Designing a nanobody against a dinitrogenase iron-molybdenum cofactor biosynthesis domain-containing protein from Acidobacteriota

Target sequence: MKRIAIPLVGGKFSEHFGGAEQFALVAVDETTKKPTSIEVTAAPPHARGAFPAWLRERRVDAVIVGGIGGRASSMFSAYGIDVVTGVAGGDPAVLATAYVAGELSSRGSRCEGGHLHDCDHHEHP

Starting nanobody, numbered sequentially like the target and not by an antibody scheme: QVQLQESGGGLVQAGGSLRLSCAASGSSVSTNVVTWYRQAPGKQREWVATMFTSGSVIYASSVEGRFTLSRDNAKNTVYLQMNSLKPEDTAVYYCNLTEGRSEYWGQGTQVTVSS

Predicted starting complex, target first:
Amino acid sequence: MKRIAIPLVGGKFSEHFGGAEQFALVAVDETTKKPTSIEVTAAPPHARGAFPAWLRERRVDAVIVGGIGGRASSMFSAYGIDVVTGVAGGDPAVLATAYVAGELSSRGSRCEGGHLHDCDHHEHP
Amino acid sequence: QVQLQESGGGLVQAGGSLRLSCAASGSSVSTNVVTWYRQAPGKQREWVATMFTSGSVIYASSVEGRFTLSRDNAKNTVYLQMNSLKPEDTAVYYCNLTEGRSEYWGQGTQVTVSS
């Protein structure tokens, strides 16, 4: 079973990880590729590093985002939590099942030496 | 303040149908995610179905094909149509709505399916 986190604002996928008001926490069966549980819950109070730590406590295996700051990305990497970037939208359960099925991958996440997409150095806290 | 009121539960024989309602006040069912859960005695709360703000619905595999989640925005109400009911569907059914940084629950409605 994989546990996937999707940041939300106003009940919809939020492209900006740090701005989340809520998270959809979707458990997906790796064999059937179907959700076994969905919980939509308030994000923790805003503080540096609060979201990655809070998601680690909930045993999240992956986070699906549009964009994410370098600190949060580094914390997820240190925790062994996969991060899928460059996602533009979709319902959380659809995104989570696509991830588990291997049908969702990072897009436009190459930030080394260039400005191909909105990279971390263009984001503000 | 947000309030949720479930209704429509009752006693029904196996194979029968019930329609549960979750009427919201102080918040909108069309702009927030609404989820149904159920809890049988001595068991942990189980996810049943979720309606996203787009109107898309995802069901637990145990109820898929038998239950249908819909909403009536004018009445600010979400409905769970439960068909082909089985004794294992016996539980208290809870409606949940999450708005911003807050989560709201109804008091629950009992569904009892006899064989």
């Amino acid at each position: 079973m994989k546990r996937i986190a999707i940041p939300l604002v106003g009940g919809k996928f939020s492209e900006h990880f740090g701005g989340a008001e809520q998270f959809a926490l979707v458990a997906v069966d790796e064999t059937t590729k179907k959700p076994t549980s969905i919980e939509v819950t308030a994000a923790p109070p805003h503080a540096r590093g609060a979201f990655p730590a809070w998601l680690r406590e909930r045993r999240v295996d992956a986070v699906i985002v549009g964009g994410i700051g370098g600190r949060a990305s580094s914390m997820f990497s240190a925790y062994g939590i996969d991060v899928v970037t460059g996602v533009a939208g979709g319902d959380p359960a659809v995104l989570a099942t696509a991830y588990v099925a291997g049908e969702l991958s990072s897009r436009g996440s190459r930030c080394e030496g260039g400005h191909l997409h909105d990279c971390d150095h263009h984001e503000h806290p | 303040q947000v309030q949720l009121q479930e209704s429509g539960g009752g006693l029904v024989q196996a194979g029968g149908s019930l329609r549960l309602s979750c009427a919201a006040s102080g918040s909108s069912v069309s702009t927030n995610v609404v989820t149904w859960y159920r809890q049988a005695p001595g068991k942990q709360r189980e996810w049943v179905a979720t309606m996203f703000t787009s109107g898309s619905v995802i069901y637990a595999s145990s109820v898929e094909g038998r239950f249908t989640l819909s909403r009536d925005n004018a009445k600010n109400t979400v409905y769970l149509q439960m068909n082909s009911l089985k004794p294992e569907d016996t539980a208290v059914y809870y409606c949940n709505l999450t708005e911003g940084r807050s989560e709201y629950w109804g008091q629950g409605t009992q569904v009892t399916v006899s064989s």

Binding was never measured, and every structure and outcome described here is a computed prediction.

The first candidate, S56G/G100D/R101L, was predicted to bind far worse than the starting nanobody and could not be placed reliably on the target. Originally, S56 in CDR2 hydrogen-bonded to target D91, and the backbone of G100 in CDR3 bonded to target Q22. R101 lay against target E21 and bonded to the backbone of target A43 and P44. The replacements removed two bonding side chains and put an acid near E21, but their effects could not be separated. The starting design remained the parent, the best design so far and the basis for the next candidate.

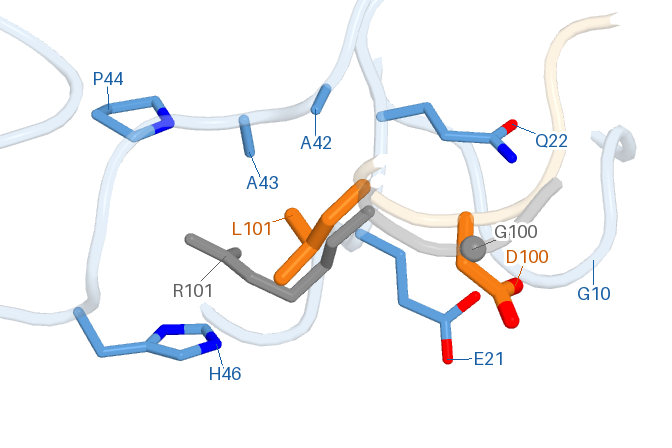
R101L and G100D laid onto the parent's pose near target E21, Q22, A43 and P44, with old side chains in gray, new ones in orange and target residues in blue. Throughout, dashed lines are the polar contacts of just the one model drawn; the text follows the consensus of the predictions, so the two can differ.

V33Q, in CDR1, ranked far lower than the parent and gave no dependable pose. The valine had rested against target G11 and V40. Glutamine is longer and needs partners for its amide, so it probably suited this close, nonpolar contact poorly.

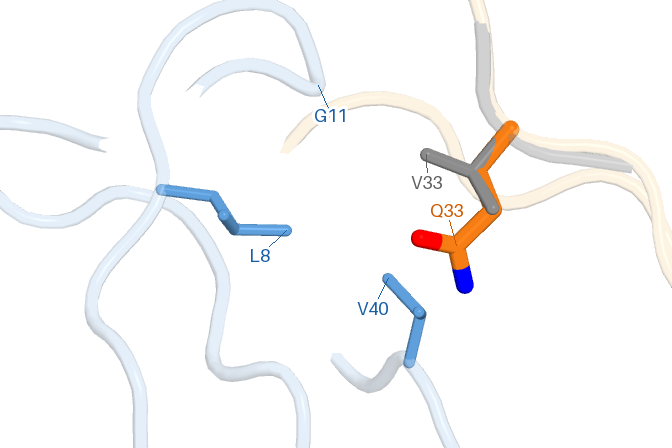
V33Q laid onto the parent's pose beside target L8, G11 and V40.

R101L on its own was predicted to be strongly deleterious, with the binding mode again uncertain. Leucine can neither donate the hydrogen bonds that arginine offers to a target backbone nor complement the negative charge of target E21. This replacement alone could have accounted for the first candidate's result, although that did not clear the other two.

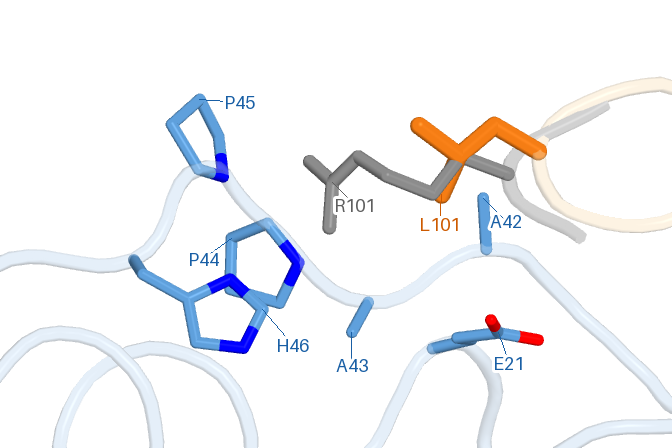
R101L near target E21, A43 and P44.

With E99A, in CDR3, the nanobody was predicted to bind better. Both glutamate and alanine only grazed target Q22. Nearby, binder R101 traded its backbone hydrogen bond with target A43 for one with target A20. Removing an acid from a loop facing target E21 may have eased repulsion or let the loop settle differently. This candidate became the parent.

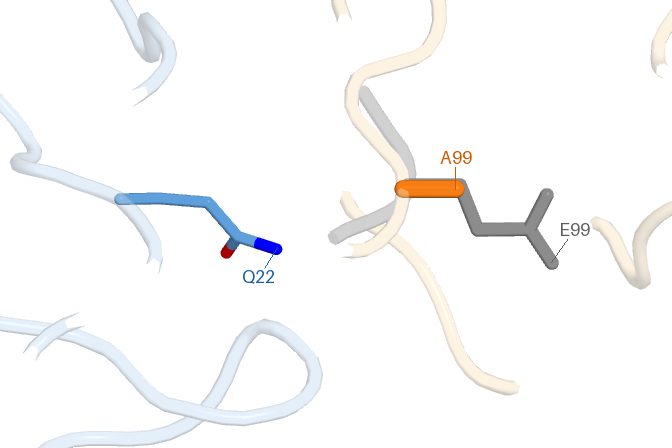
E99A beside target Q22.

T53S/I58Y/T98V ranked higher than that parent. In CDR2, T53 had leaned on target G11 and K12, whereas the smaller serine hydrogen-bonded to the backbone of target G10 and G11. Y58 kept the isoleucine's contacts with target I38 and A93, gave up P35, and both touched and hydrogen-bonded to D91. In CDR3, V98 kept the threonine's packing on target Q22, V40 and T41 but lost its bond to the V40 backbone. The new CDR2 bonds may have helped, though no single replacement could be credited. All three were carried forward.

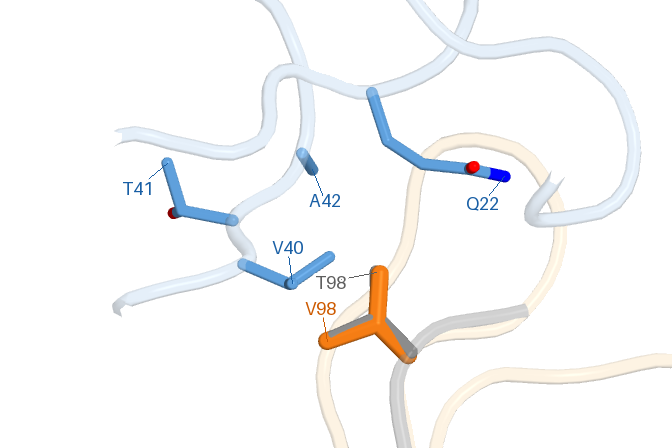
T98V against target Q22, V40 and T41.

The prediction for G100Y was far worse binding, without a trustworthy pose. The glycine had bonded to target Q22 through its backbone. Glycine allows close approach and backbone angles that other residues resist, and a tyrosine may have denied the loop either advantage.

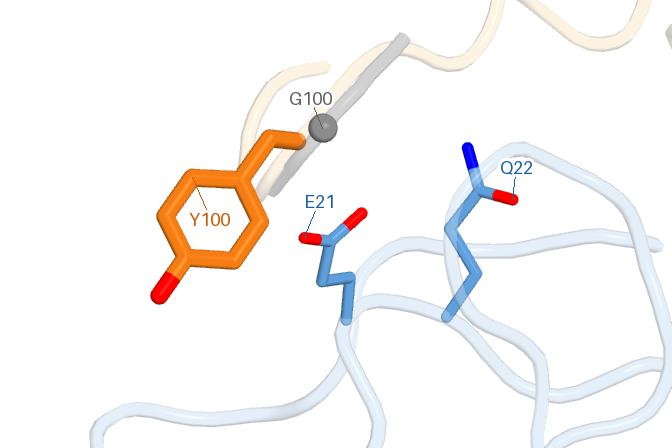
G100Y near target E21 and Q22.

G100S also ranked lower, by a more moderate margin. The serine hydrogen-bonded to target E21, while the backbone bond to target Q22 passed to binder A99. Even a small side chain thus appeared to shift the loop, and the added bond did not compensate.

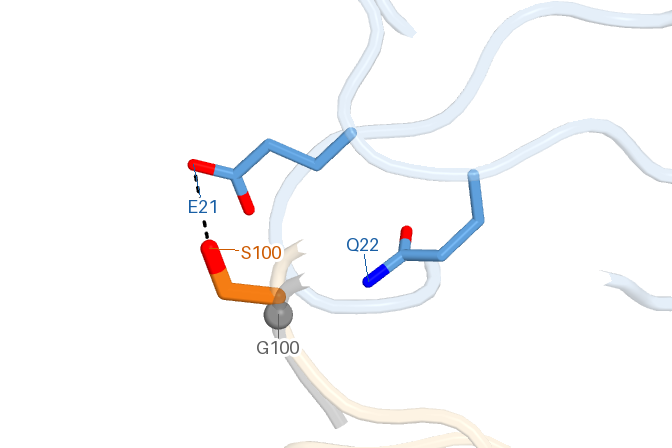
G100S beside target E21 and Q22.

V33M/A99V/R101K was predicted to be highly deleterious, and its position on the target was unresolved. Methionine lengthened the side chain facing target G11 and V40, and valine added bulk where alanine had hardly reached target Q22. Lysine kept the positive charge near target E21 but lacked the broad guanidinium group of arginine, which had bonded to the backbone of target A20 and P44. Any of the three could have been responsible.

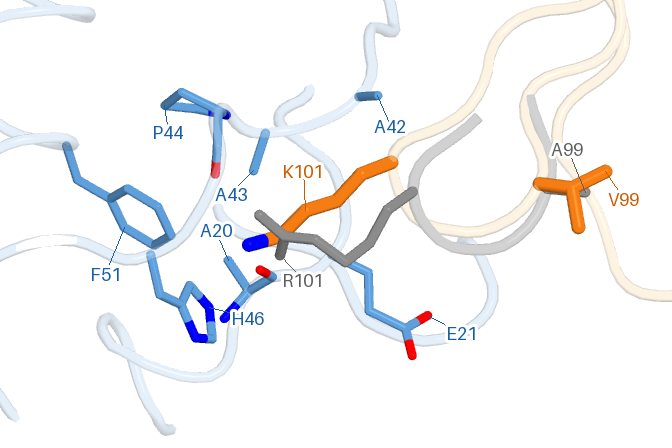
R101K and A99V laid onto the parent's pose near target A20, E21 and P44.

Y58V was predicted to be neutral. Valine lost the tyrosine's packing and hydrogen bond with target D91, but kept target I38 and A93 and picked up P35, much like the original isoleucine. Binder S53 also gained packing on target G11. The bond from position 58 therefore seemed dispensable, with nonpolar contact serving about as well. The parent kept its tyrosine.

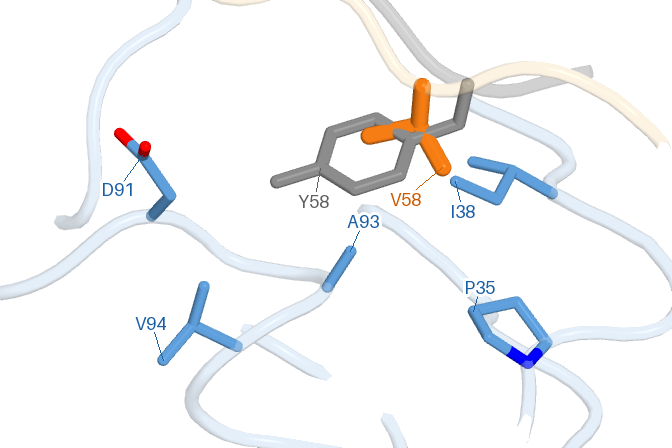
Y58V among target P35, I38, D91 and A93.

F52H, in CDR2, ranked far below the parent and yielded no reliable complex. The phenylalanine had sat on a hydrophobic patch formed by target I38, V40 and P92. Histidine is also a flat ring, but it is smaller and more polar, and burying its nitrogens there was probably costly.

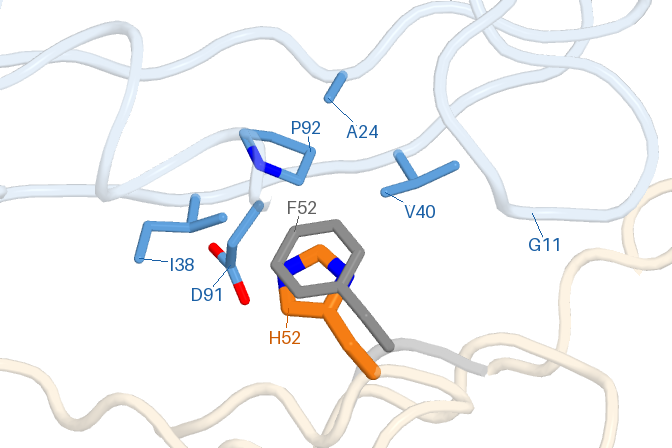
F52H facing target I38, V40 and P92.

The G100N candidate was predicted to bind much worse, even though its backbone hydrogen bond to target Q22 survived. The contacts did not explain the loss. Together with the tyrosine and serine results, it suggested that this part of CDR3 had little tolerance for a side chain.

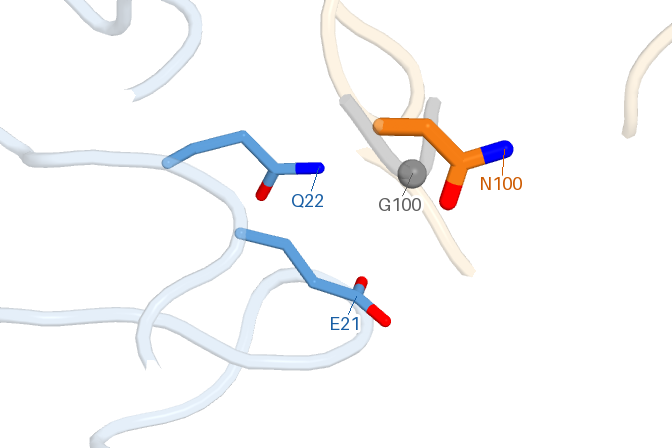
G100N next to target E21 and Q22.

F52W ranked about level with the parent. Tryptophan kept the contacts with target I38, V40 and P92 and extended to A24. Elsewhere, binder Y37 and E103 gained hydrogen bonds to the backbone of target I38 and A42, respectively. The patch apparently accepted a larger, mostly nonpolar ring, but the extra contacts brought no net predicted benefit, and phenylalanine stayed.

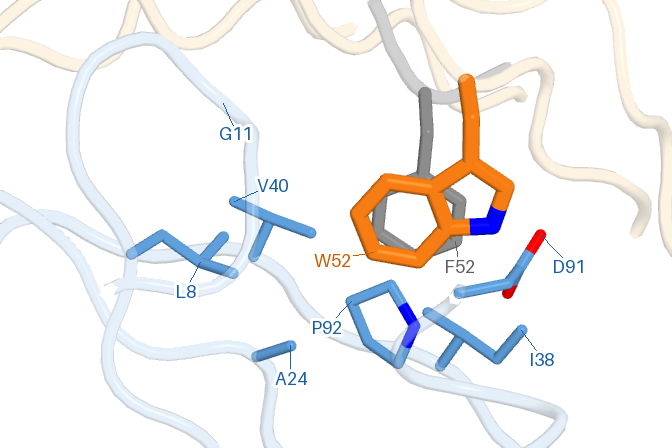
F52W against target A24, I38, V40 and P92.

T31R, in CDR1, was predicted to be severely deleterious and left the pose in doubt. The threonine had only brushed target G10, so lost contacts offered little explanation. A long, charged side chain may have disturbed the loop or its approach to the target.

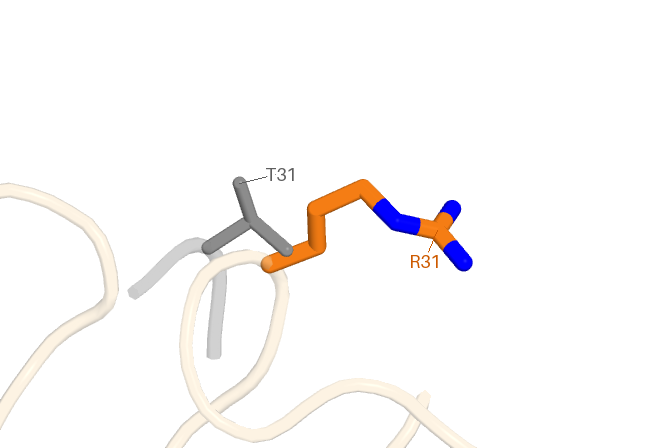
T31R, with no target residue close enough to be drawn.

For F52Y the prediction was much worse binding, with no convincing placement on the target. Tyrosine differs from phenylalanine by just a hydroxyl at the tip of the ring. Since the larger tryptophan had been tolerated, size alone was an unlikely cause. More plausibly, the hydroxyl fitted badly or lacked a partner among target I38, V40 and P92.

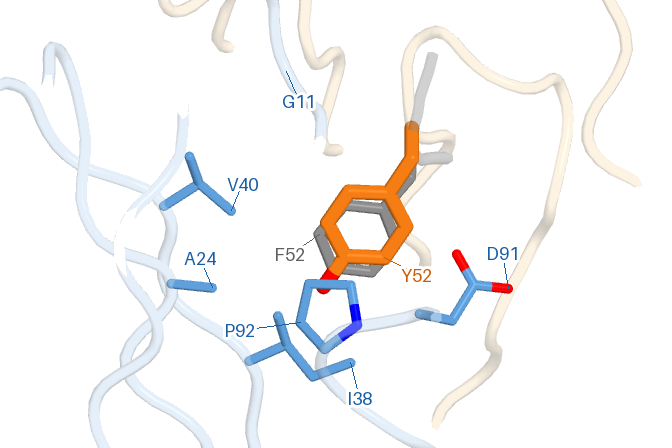
F52Y near target I38, V40 and P92.

T50I/S56T/Y58F, all in CDR2, ranked lower than the parent. I50 packed on target I38 as the threonine had, and T56 kept the hydrogen bond to target D91 while adding packing there. F58 lost the tyrosine's contact and bond with D91, kept target I38 and A93, and reached V94. Framework Y37 of the binder gained contact with target E39. Because Y58V had shed the same bond without penalty, that loss was a weak explanation, and the cause remained unclear.

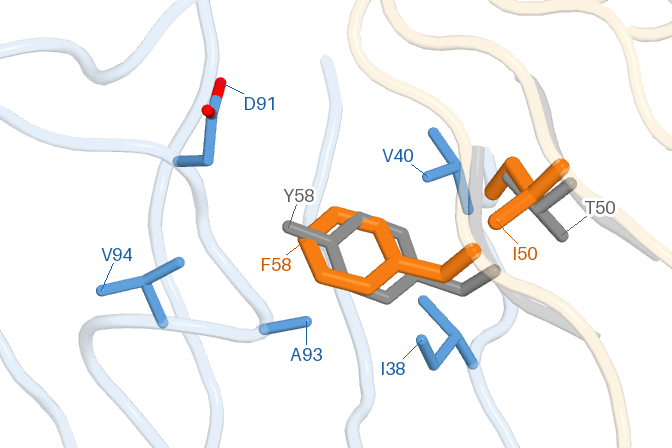
Y58F and T50I near target I38, D91, A93 and V94.

S54G was predicted to be beneficial. In the parent, this CDR2 serine made only marginal contact with target D91, and the glycine was similarly marginal against target K12. The gains came next door, where binder F52 now packed on target A24 and binder S53 on target G11. Glycine may have let the CDR2 turn seat these neighbours more closely. It was retained in the new parent.

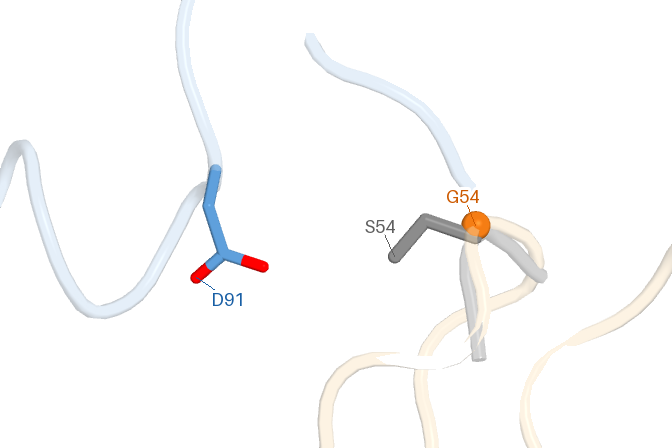
S54G near target D91.

F52S ranked far lower. The phenylalanine had covered target A24, I38, V40 and P92, while serine made no consistent contact. Binder V33 also lost target G11, and binder T50 lost target I38. New hydrogen bonds from framework Y37 to target E39 and from framework W47 to the target I38 backbone did not make up the difference. The ring appeared to support the surrounding interface as well as fill its own patch.

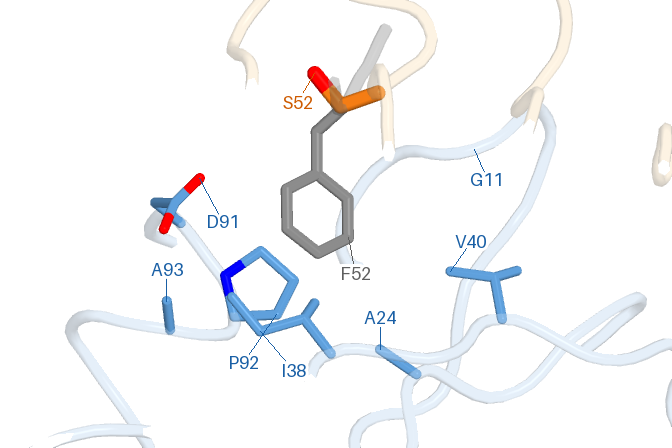
F52S facing target A24, I38, V40 and P92.

S56N/Y58L/G100R was predicted to bind far worse, and no credible pose emerged. It altered both side chains that had hydrogen-bonded to target D91 and put a large residue in place of the glycine bonded to target Q22. The earlier results at position 100 made the arginine a likely contributor, but the two CDR2 replacements could not be judged separately.

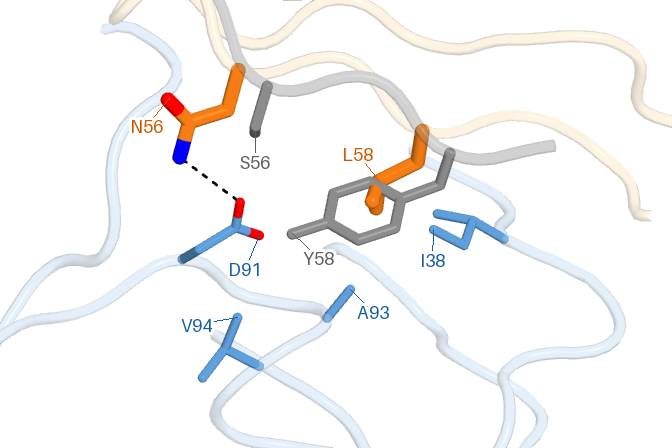
Y58L and S56N near target I38, D91 and A93.

T31I ranked higher than the parent and was kept. Threonine had scarcely touched target G10, and isoleucine had no stable target contact. However, binder N32 now packed on G10 and hydrogen-bonded to target Q22, while binder E103 took over packing on target T41 from binder V98. The benefit was probably indirect, with a compact, branched residue supporting a CDR1 shape that arginine had not.

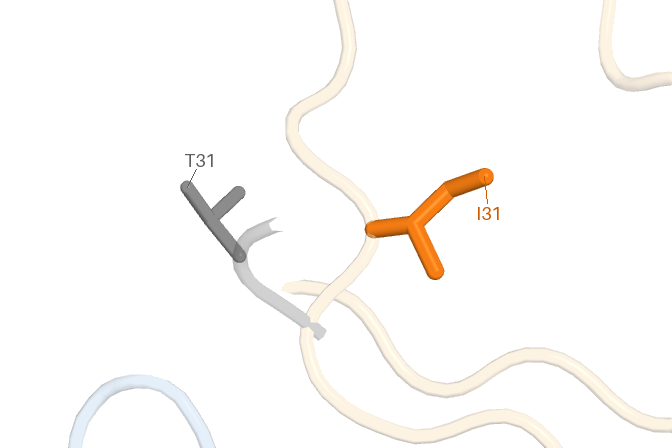
T31I with the old binder laid onto the new pose and no target residue close enough to be drawn.

That candidate, carrying T31I/T53S/S54G/I58Y/T98V/E99A, was the best overall. It was predicted to bind far better than the starting nanobody, with a confidently modelled interface.

Final sequence: QVQLQESGGGLVQAGGSLRLSCAASGSSVSINVVTWYRQAPGKQREWVATMFSGGSVYYASSVEGRFTLSRDNAKNTVYLQMNSLKPEDTAVYYCNLVAGRSEYWGQGTQVTVSS

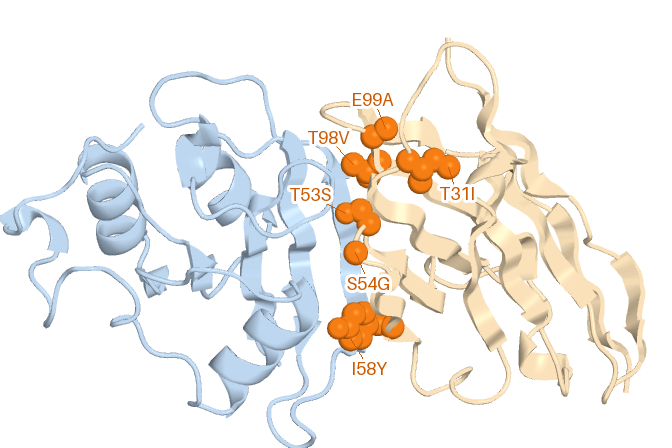
The final complex, with the target in pale blue, the binder in pale orange and the side chains that differ from the start as orange spheres.

For this target, the predictions favored a hydrophobic core built on target I38 and V40. Binder position 52 needed a large, mostly nonpolar ring, phenylalanine or tryptophan, and fared badly with histidine, tyrosine or serine. Around it, binder V33 and V98 met target V40, while W47, T50 and a tyrosine or valine at 58 met target I38. Lengthening the side chain at 33 was disfavored, though methionine was tried only in combination.

At the polar margins, the predictions favored glycine at binder position 100, bonded to target Q22, and arginine at 101, against target E21 and the A20 backbone. Every candidate that replaced either ranked lower. The best design also used small hydroxyl side chains, S53 for the backbone of target G10 and G11 and S56 for target D91, although neither was tested alone. Positions with little direct contact mattered too: the predictions preferred alanine to glutamate at 99, glycine to serine at 54, and isoleucine to threonine or especially arginine at 31, probably because of how they positioned the neighbours that met the target.